Nanobody design against a ketosteroid isomerase-like protein

The starting design was a 124-residue nanobody (VHH), modelled with all three CDR loops against a ketosteroid isomerase-like protein from Streptosporangiales. Every structure and every effect on binding described here was computed, not measured.

Target sequence: MDVIRGYYDAMRHKSADELAELYAEDAVHEFPFRMDGMPEALHGREQIRAAYTATWGASPFDVTDVRDVVVHRGLDPEVFVSEHTVVGTVAGQVLSVPGLLVLRVRDGLIVHNRDYMDATAVTRIRQAA

Starting nanobody: QVQLVESGGGLVQAGDSLTLSCAASGRTETILNMGWFRQHPGKEREFVASISRIGGKTYYADSVKGRFTISRDDVKNMVYLQMNSLKPEDTAVYYCAADWVFGALKNPEDVDYWGQGTQVTVSS

Folding the sequences together gives this model.
């Protein structure tokens, strides 16, 4: 199973359940570009599911494409770096949000994700709405 | 989709305590942060306190730190503000607030859902 393909499918669908099932039960999802008040990490599959249920369930950003995907293999065979651009609309305006994931994959599941998300993306979405 | 209803406001004397409650209903699974803002007459809404669902981290305005305590019950979808050692300058309309984003809820411009407000009046 290609966990990276599944990740971007979950993004396209804004499905917290599809996303959560890609993680090991005790996996860690962290945010290296952390703004004030962001959690350092989400601990475990169920906390990941709850967090994305909230934010993807409420966001007015309608994802239309995930493109410019480039996957780099690390020297450690468990480690992958995946670059991407999420494209979508808010109130008819097109927004493009680049991102990068550093994933450790074991037994077909994500055990660690460093999610280098663009912290300004939420502000841009709210302003366009 | 999300409604917030405050209760517990009223008239008290300086030095008294008061507890505000906020009940969330509707699509409450879309809420990440809940908190309280207040509005003094003729002023803009200002931050009082907030609490995150993830990790339970709390934030307080400097003017209330040590006197006010925020807590939440995610099963009941409630947030509470315990206000101790009340001062006349705490007199305001208090608003429950919520959002759906990662990050601390501290700025009124970032609030996605507002309650209708409850008056707190502290006489000297």

Residues are numbered sequentially along each chain, not by an antibody scheme. The binder's CDR1 lay along the target helix bearing Ala54 and Ala58, while Ile54 of CDR2 met target Pro39, Leu42, Gln47 and Ala51. In CDR3, Trp100 covered target Thr55 and Ala58 to Pro60, and Phe102 nestled among target Phe31, Met38, Pro39, Ala51, Tyr52 and Thr55. Binder Lys106 paired with target Asp36, and binder Asp110 and Asp112 with target Arg126. All swaps were in the binder.

Trial 1. The CDR3 swaps p.Trp100Asp, p.Gly103Ala and p.Asp110Tyr gave a large predicted loss against the starting design. No reliable pose emerged. Trading the indole that covered target Ala58 and Pro60 for a small acid probably hurt, as may removing Asp110's charge from target Arg126. Gly103 had only grazed the target.

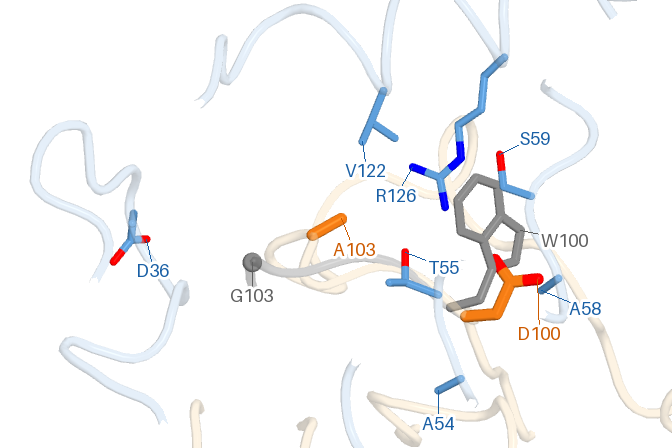
Swaps p.Trp100Asp and p.Gly103Ala, laid onto the earlier pose near target Asp36, Thr55 and Ala58, with old side chains gray, new ones orange and target residues blue. Here and below, any dashes link polar atoms that lie close in one sampled model; the description keeps to bonds found in a majority of the models.

Trial 2. With p.Leu32Pro in CDR1 and p.Asp112His in CDR3, the design was far inferior by the score. It could not be placed with confidence. Leu32 had rested on target Ala54, and proline may have distorted its loop, while histidine gave up the acid that paired with target Arg126.

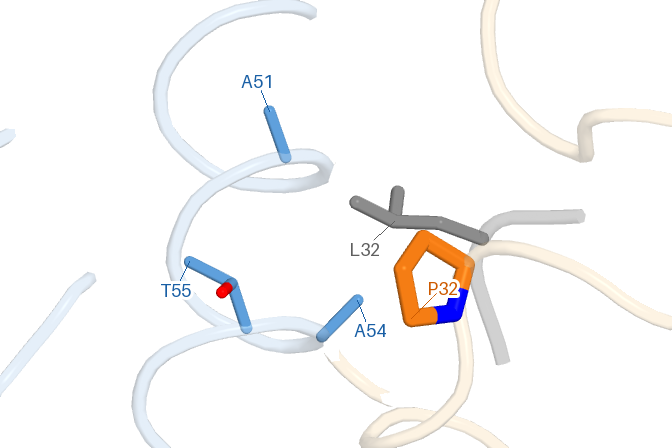
Swap p.Leu32Pro beside target Ala51, Ala54 and Thr55.

Trial 3. Pairing p.Leu32Met in CDR1 with p.Ser52Thr in CDR2 produced a predicted gain, and this became the current lead. Methionine kept a nonpolar contact with target Ala54. Thr52 brushed target Gly37, where serine had made no lasting contact, and binder Tyr59 gained a hydrogen bond to that glycine's backbone. A better-seated CDR2 was a plausible cause.

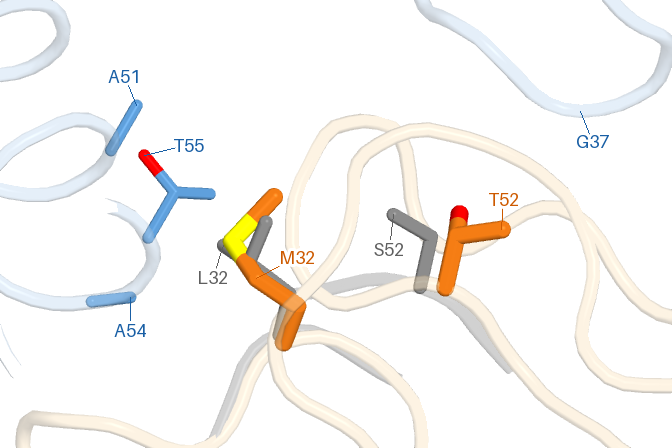
Swaps p.Leu32Met and p.Ser52Thr with target Gly37, Ala51, Ala54 and Thr55.

Trial 4. A large predicted loss followed p.Met32Glu in CDR1 with p.Val101Trp and p.Phe102Arg in CDR3. The pose became uncertain. Two swaps brought charge to largely nonpolar surfaces, at target Ala54 and in the pocket around target Phe31 and Met38. Tryptophan may also have been too bulky where valine had fitted against target Val122 and Arg126.

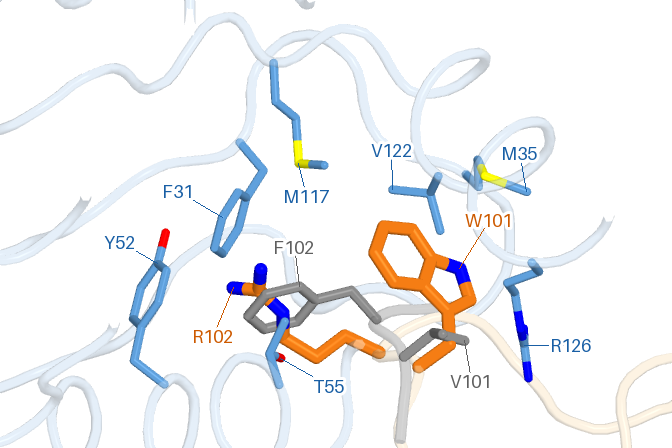
Swaps p.Phe102Arg and p.Val101Trp among target Phe31, Tyr52, Val122 and Arg126.

Trial 5. The CDR3 set p.Ala104Gly, p.Asp112His and p.Tyr113Phe was inferior to the current lead by the score. Gly104 kept the main-chain hydrogen bond to target Asp36, and Phe113 gave up only a faint touch on target Ala58. His112 lost the salt bridge to target Arg126, and binder Asp110 lost its backbone bond there, so a looser hold on that arginine may have contributed.

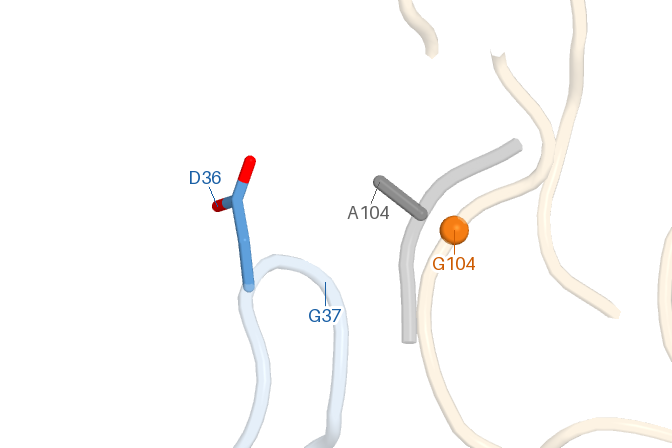
Swap p.Ala104Gly next to target Asp36 and Gly37.

Trial 6. Combining p.Ile54Met and p.Tyr59His in CDR2 with p.Phe102Trp in CDR3 brought a predicted loss. The hydrophobic replacements reached further, Met54 to target Ala50 and Trp102 to target Met117. His59, however, lost tyrosine's hydrogen bond and close fit to target Gly37, which may have outweighed the added packing.

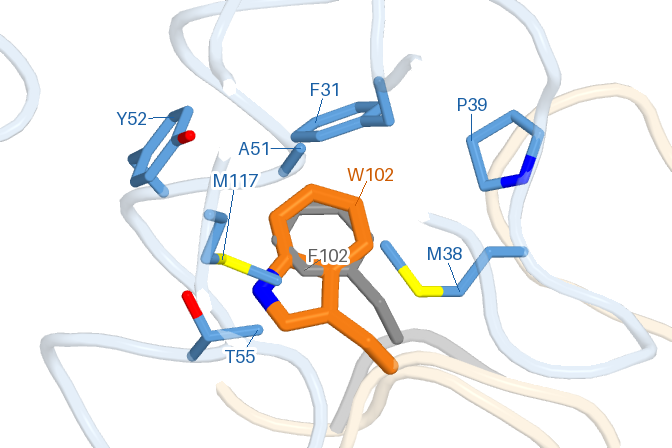
Swap p.Phe102Trp surrounded by target Phe31, Met38, Pro39, Tyr52 and Met117.

Trial 7. Three CDR1 swaps, p.Glu29Ser, p.Thr30Arg and p.Met32Leu, proved superior by the score and were carried forward. Arg30 hydrogen-bonded to the backbone of target Ala58 and Ser59, where threonine had only packed nearby; a long donor plausibly suited the end of this helix. The restored Leu32 covered target Thr55 and Ala58 as well as Ala54, while Ser29 gave up contact with target Thr53. Contacts shifted elsewhere too: binder Trp100 reached target Ile125, and binder Arg27 lost its bond to target Gly57.

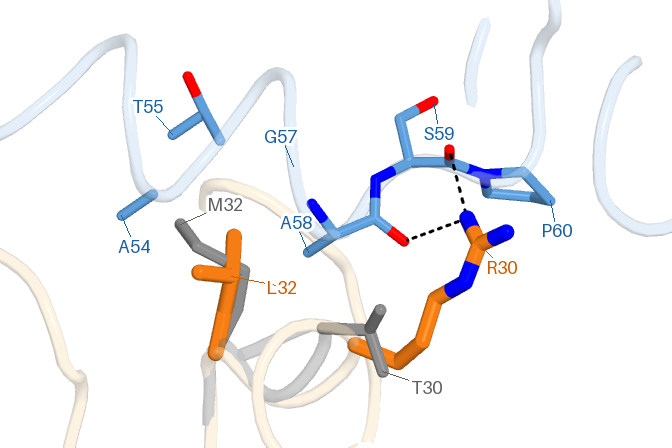
Swaps p.Thr30Arg and p.Met32Leu along target Ala54, Thr55, Ala58 and Ser59, with the old binder laid onto the new pose.

Trial 8. In CDR2, p.Thr52Ser with p.Tyr59Asn registered a predicted loss. Thr52 had leaned on target Gly37, and Tyr59 had packed against and hydrogen-bonded to both target Asp36 and Gly37. Neither smaller replacement held a steady contact, suggesting that they could not reach this loop.

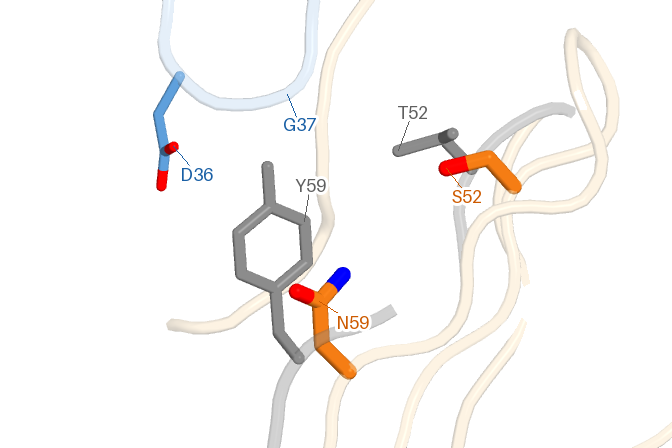
Swaps p.Tyr59Asn and p.Thr52Ser opposite target Asp36 and Gly37.

Trial 9. The variant carrying p.Arg53Asn and p.Tyr59Gln in CDR2 and p.Phe102His in CDR3 was far inferior by the score. No dependable complex was found. The original residues had met target Ala54, the Asp36–Gly37 loop and the Phe31 pocket, respectively. A polar imidazole likely suited that pocket poorly, though the blame could not be apportioned.

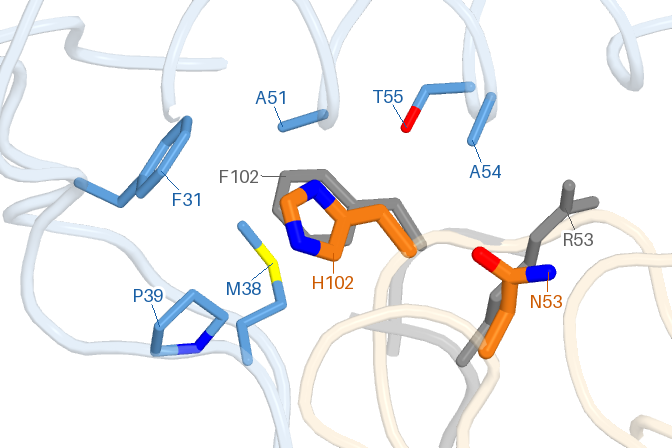
Swaps p.Phe102His and p.Arg53Asn near target Phe31, Met38, Pro39 and Ala54.

Trial 10. For p.Arg30Lys and p.Leu32Asp in CDR1, the result was a large predicted loss. The binding mode was unresolved. Lysine kept the charge but lacked the guanidinium group, and might not have matched arginine's bonds to the target backbone. Aspartate put an acid where leucine had covered target Ala54, Thr55 and Ala58, probably at a high cost in shed water.

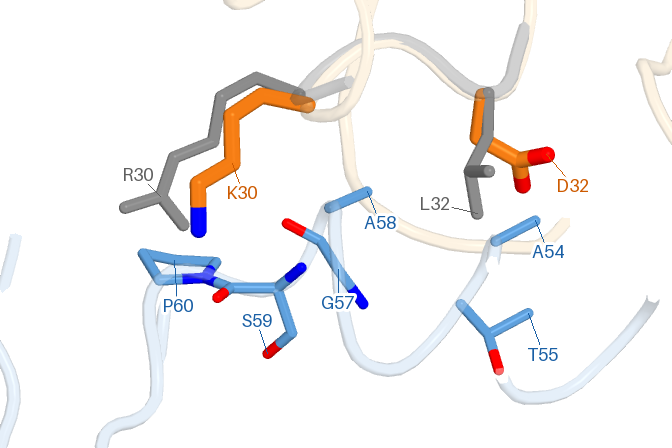
Swaps p.Leu32Asp and p.Arg30Lys, laid onto the earlier pose by target Ala54, Thr55, Ala58 and Ser59.

Trial 11. Introducing p.Arg53Lys and p.Lys57Phe in CDR2 with p.Asp112Tyr in CDR3 yielded a predicted gain, and the variant took over as the current lead. Lys53 still rested on target Ala54. Phe57 lay across target Gly37, Met38 and Pro39, where lysine had found no stable contact. Tyr112 traded the salt bridge with target Arg126 for packing on target Ala129. The new nonpolar contacts apparently outweighed this and the lost hydrogen bond from binder Tyr59 to target Asp36.

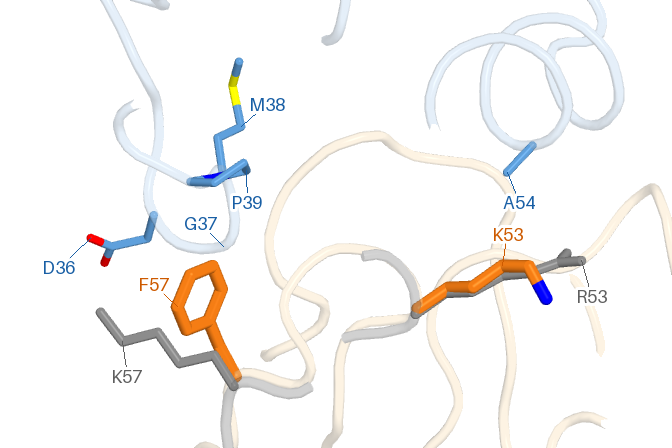
Swaps p.Lys57Phe and p.Arg53Lys with target Gly37, Met38, Pro39 and Ala54.

Trial 12. Two CDR3 swaps, p.Val101Thr and p.Ala104Lys, left the design far inferior by the score. Thr101 retained target Val122 but lost Arg126. Lys104 formed a salt bridge with target Asp36, yet binder Lys106 lost its own, so one ion pair merely replaced another. Binder Phe57 also slipped off target Met38. These modest shifts did not fully explain so large a drop.

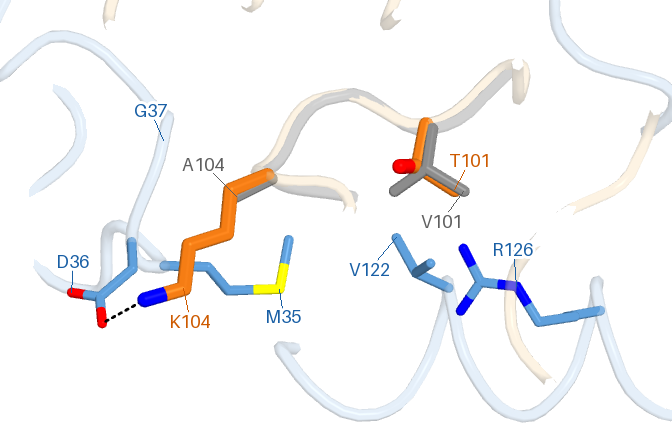
Swaps p.Ala104Lys and p.Val101Thr near target Asp36, Val122 and Arg126.

Trial 13. Together, p.Leu32Asp in CDR1 and p.Asp99Tyr and p.Ala104Val in CDR3 caused a large predicted loss. Modelling settled on no trustworthy pose. An acid again replaced the leucine facing the target helix, and Tyr99 could not supply the salt bridge that Asp99 made with target Arg126 in the current lead. Branched valine may also have crowded target Asp36.

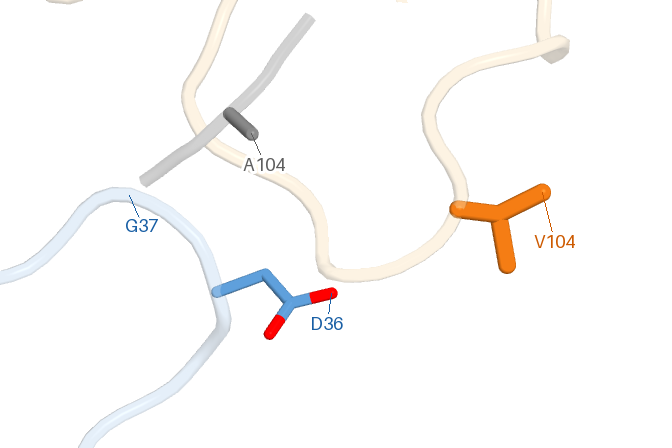
Swap p.Ala104Val, laid onto the earlier pose beside target Asp36 and Gly37.

Trial 14. By the score, p.Arg30Met in CDR1, p.Phe57Thr in CDR2 and p.Ala104Ile in CDR3 were together far inferior. Methionine could not donate arginine's hydrogen bond to target Ser59, and threonine lost phenylalanine's packing on target Gly37 to Pro39. Ile104 kept its main-chain bond to target Asp36, but binder Lys106 again lost its salt bridge, hinting that bulk at 104 disturbed that pairing.

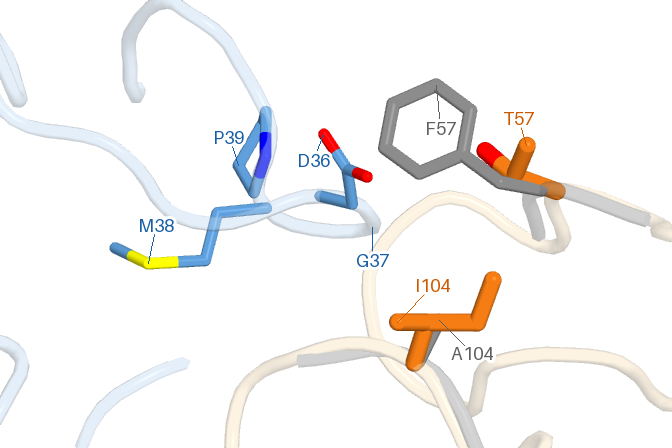
Swaps p.Ala104Ile and p.Phe57Thr along target Asp36, Gly37, Met38 and Pro39.

Trial 15. The CDR2 swaps p.Thr52Ser, p.Lys53Arg and p.Phe57Ile amounted to a predicted loss. Ser52 and Arg53 only skimmed target Gly37 and Ala54, respectively. Ile57 held target Gly37 and Met38 but missed Pro39, suggesting that a flat ring covered this loop better.

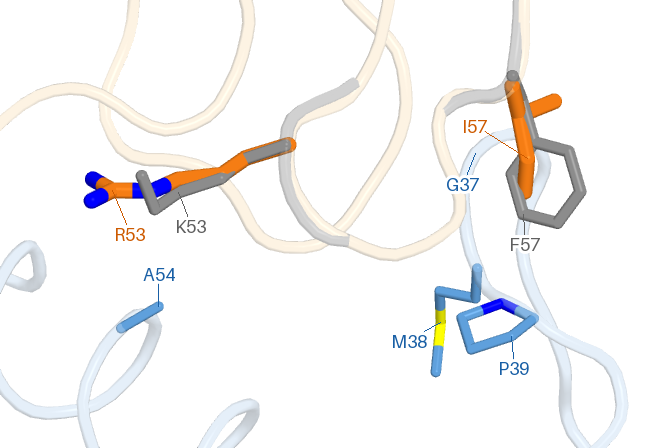
Swaps p.Phe57Ile and p.Lys53Arg facing target Gly37, Met38, Pro39 and Ala54.

The best design overall came from trial 11. It was far superior to the start by the score, with a confidently modelled interface, and carried p.Glu29Ser, p.Thr30Arg, p.Ser52Thr, p.Arg53Lys, p.Lys57Phe and p.Asp112Tyr.

Final nanobody: QVQLVESGGGLVQAGDSLTLSCAASGRTSRILNMGWFRQHPGKEREFVASITKIGGFTYYADSVKGRFTISRDDVKNMVYLQMNSLKPEDTAVYYCAADWVFGALKNPEDVYYWGQGTQVTVSS

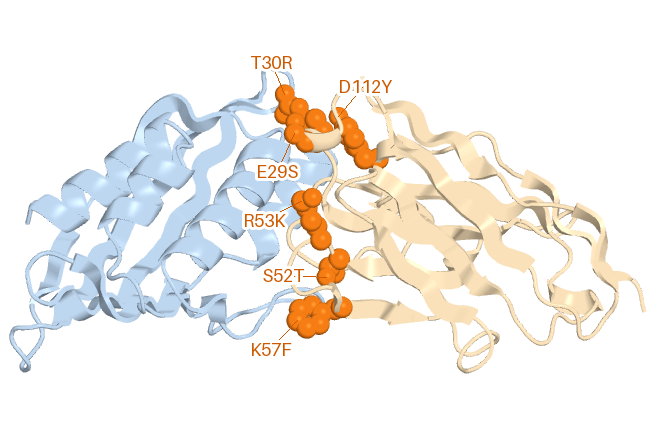
The whole final complex, with the target pale blue, the binder pale orange and side chains that differ from the start as orange spheres.

No swap was tested alone, so the preferences of single positions remained inferences. The predictions favored a nonpolar core: binder Phe102 against target Phe31, Met38 and Pro39, Trp100 against target Ala58, Pro60 and Ile125, Val101 against target Val122, and Leu32 on the Ala54 helix. On the target's Asp36–Pro39 loop, they favored binder Thr52, an aromatic ring at 57, and Tyr59 bonding to the backbone, with Ile54 alongside and Ala104 leaving room for Lys106 to pair with target Asp36. At the edges, they favored binder Arg30 as a donor to target Ser59 and acids at 99 and 110 for target Arg126, while 112 could be a tyrosine on target Ala129. They disfavored combinations that put acids or proline at binder position 32, charged or polar groups at 100 to 102, smaller residues at 52, 57 or 59, or anything other than alanine among the residues tried at 104.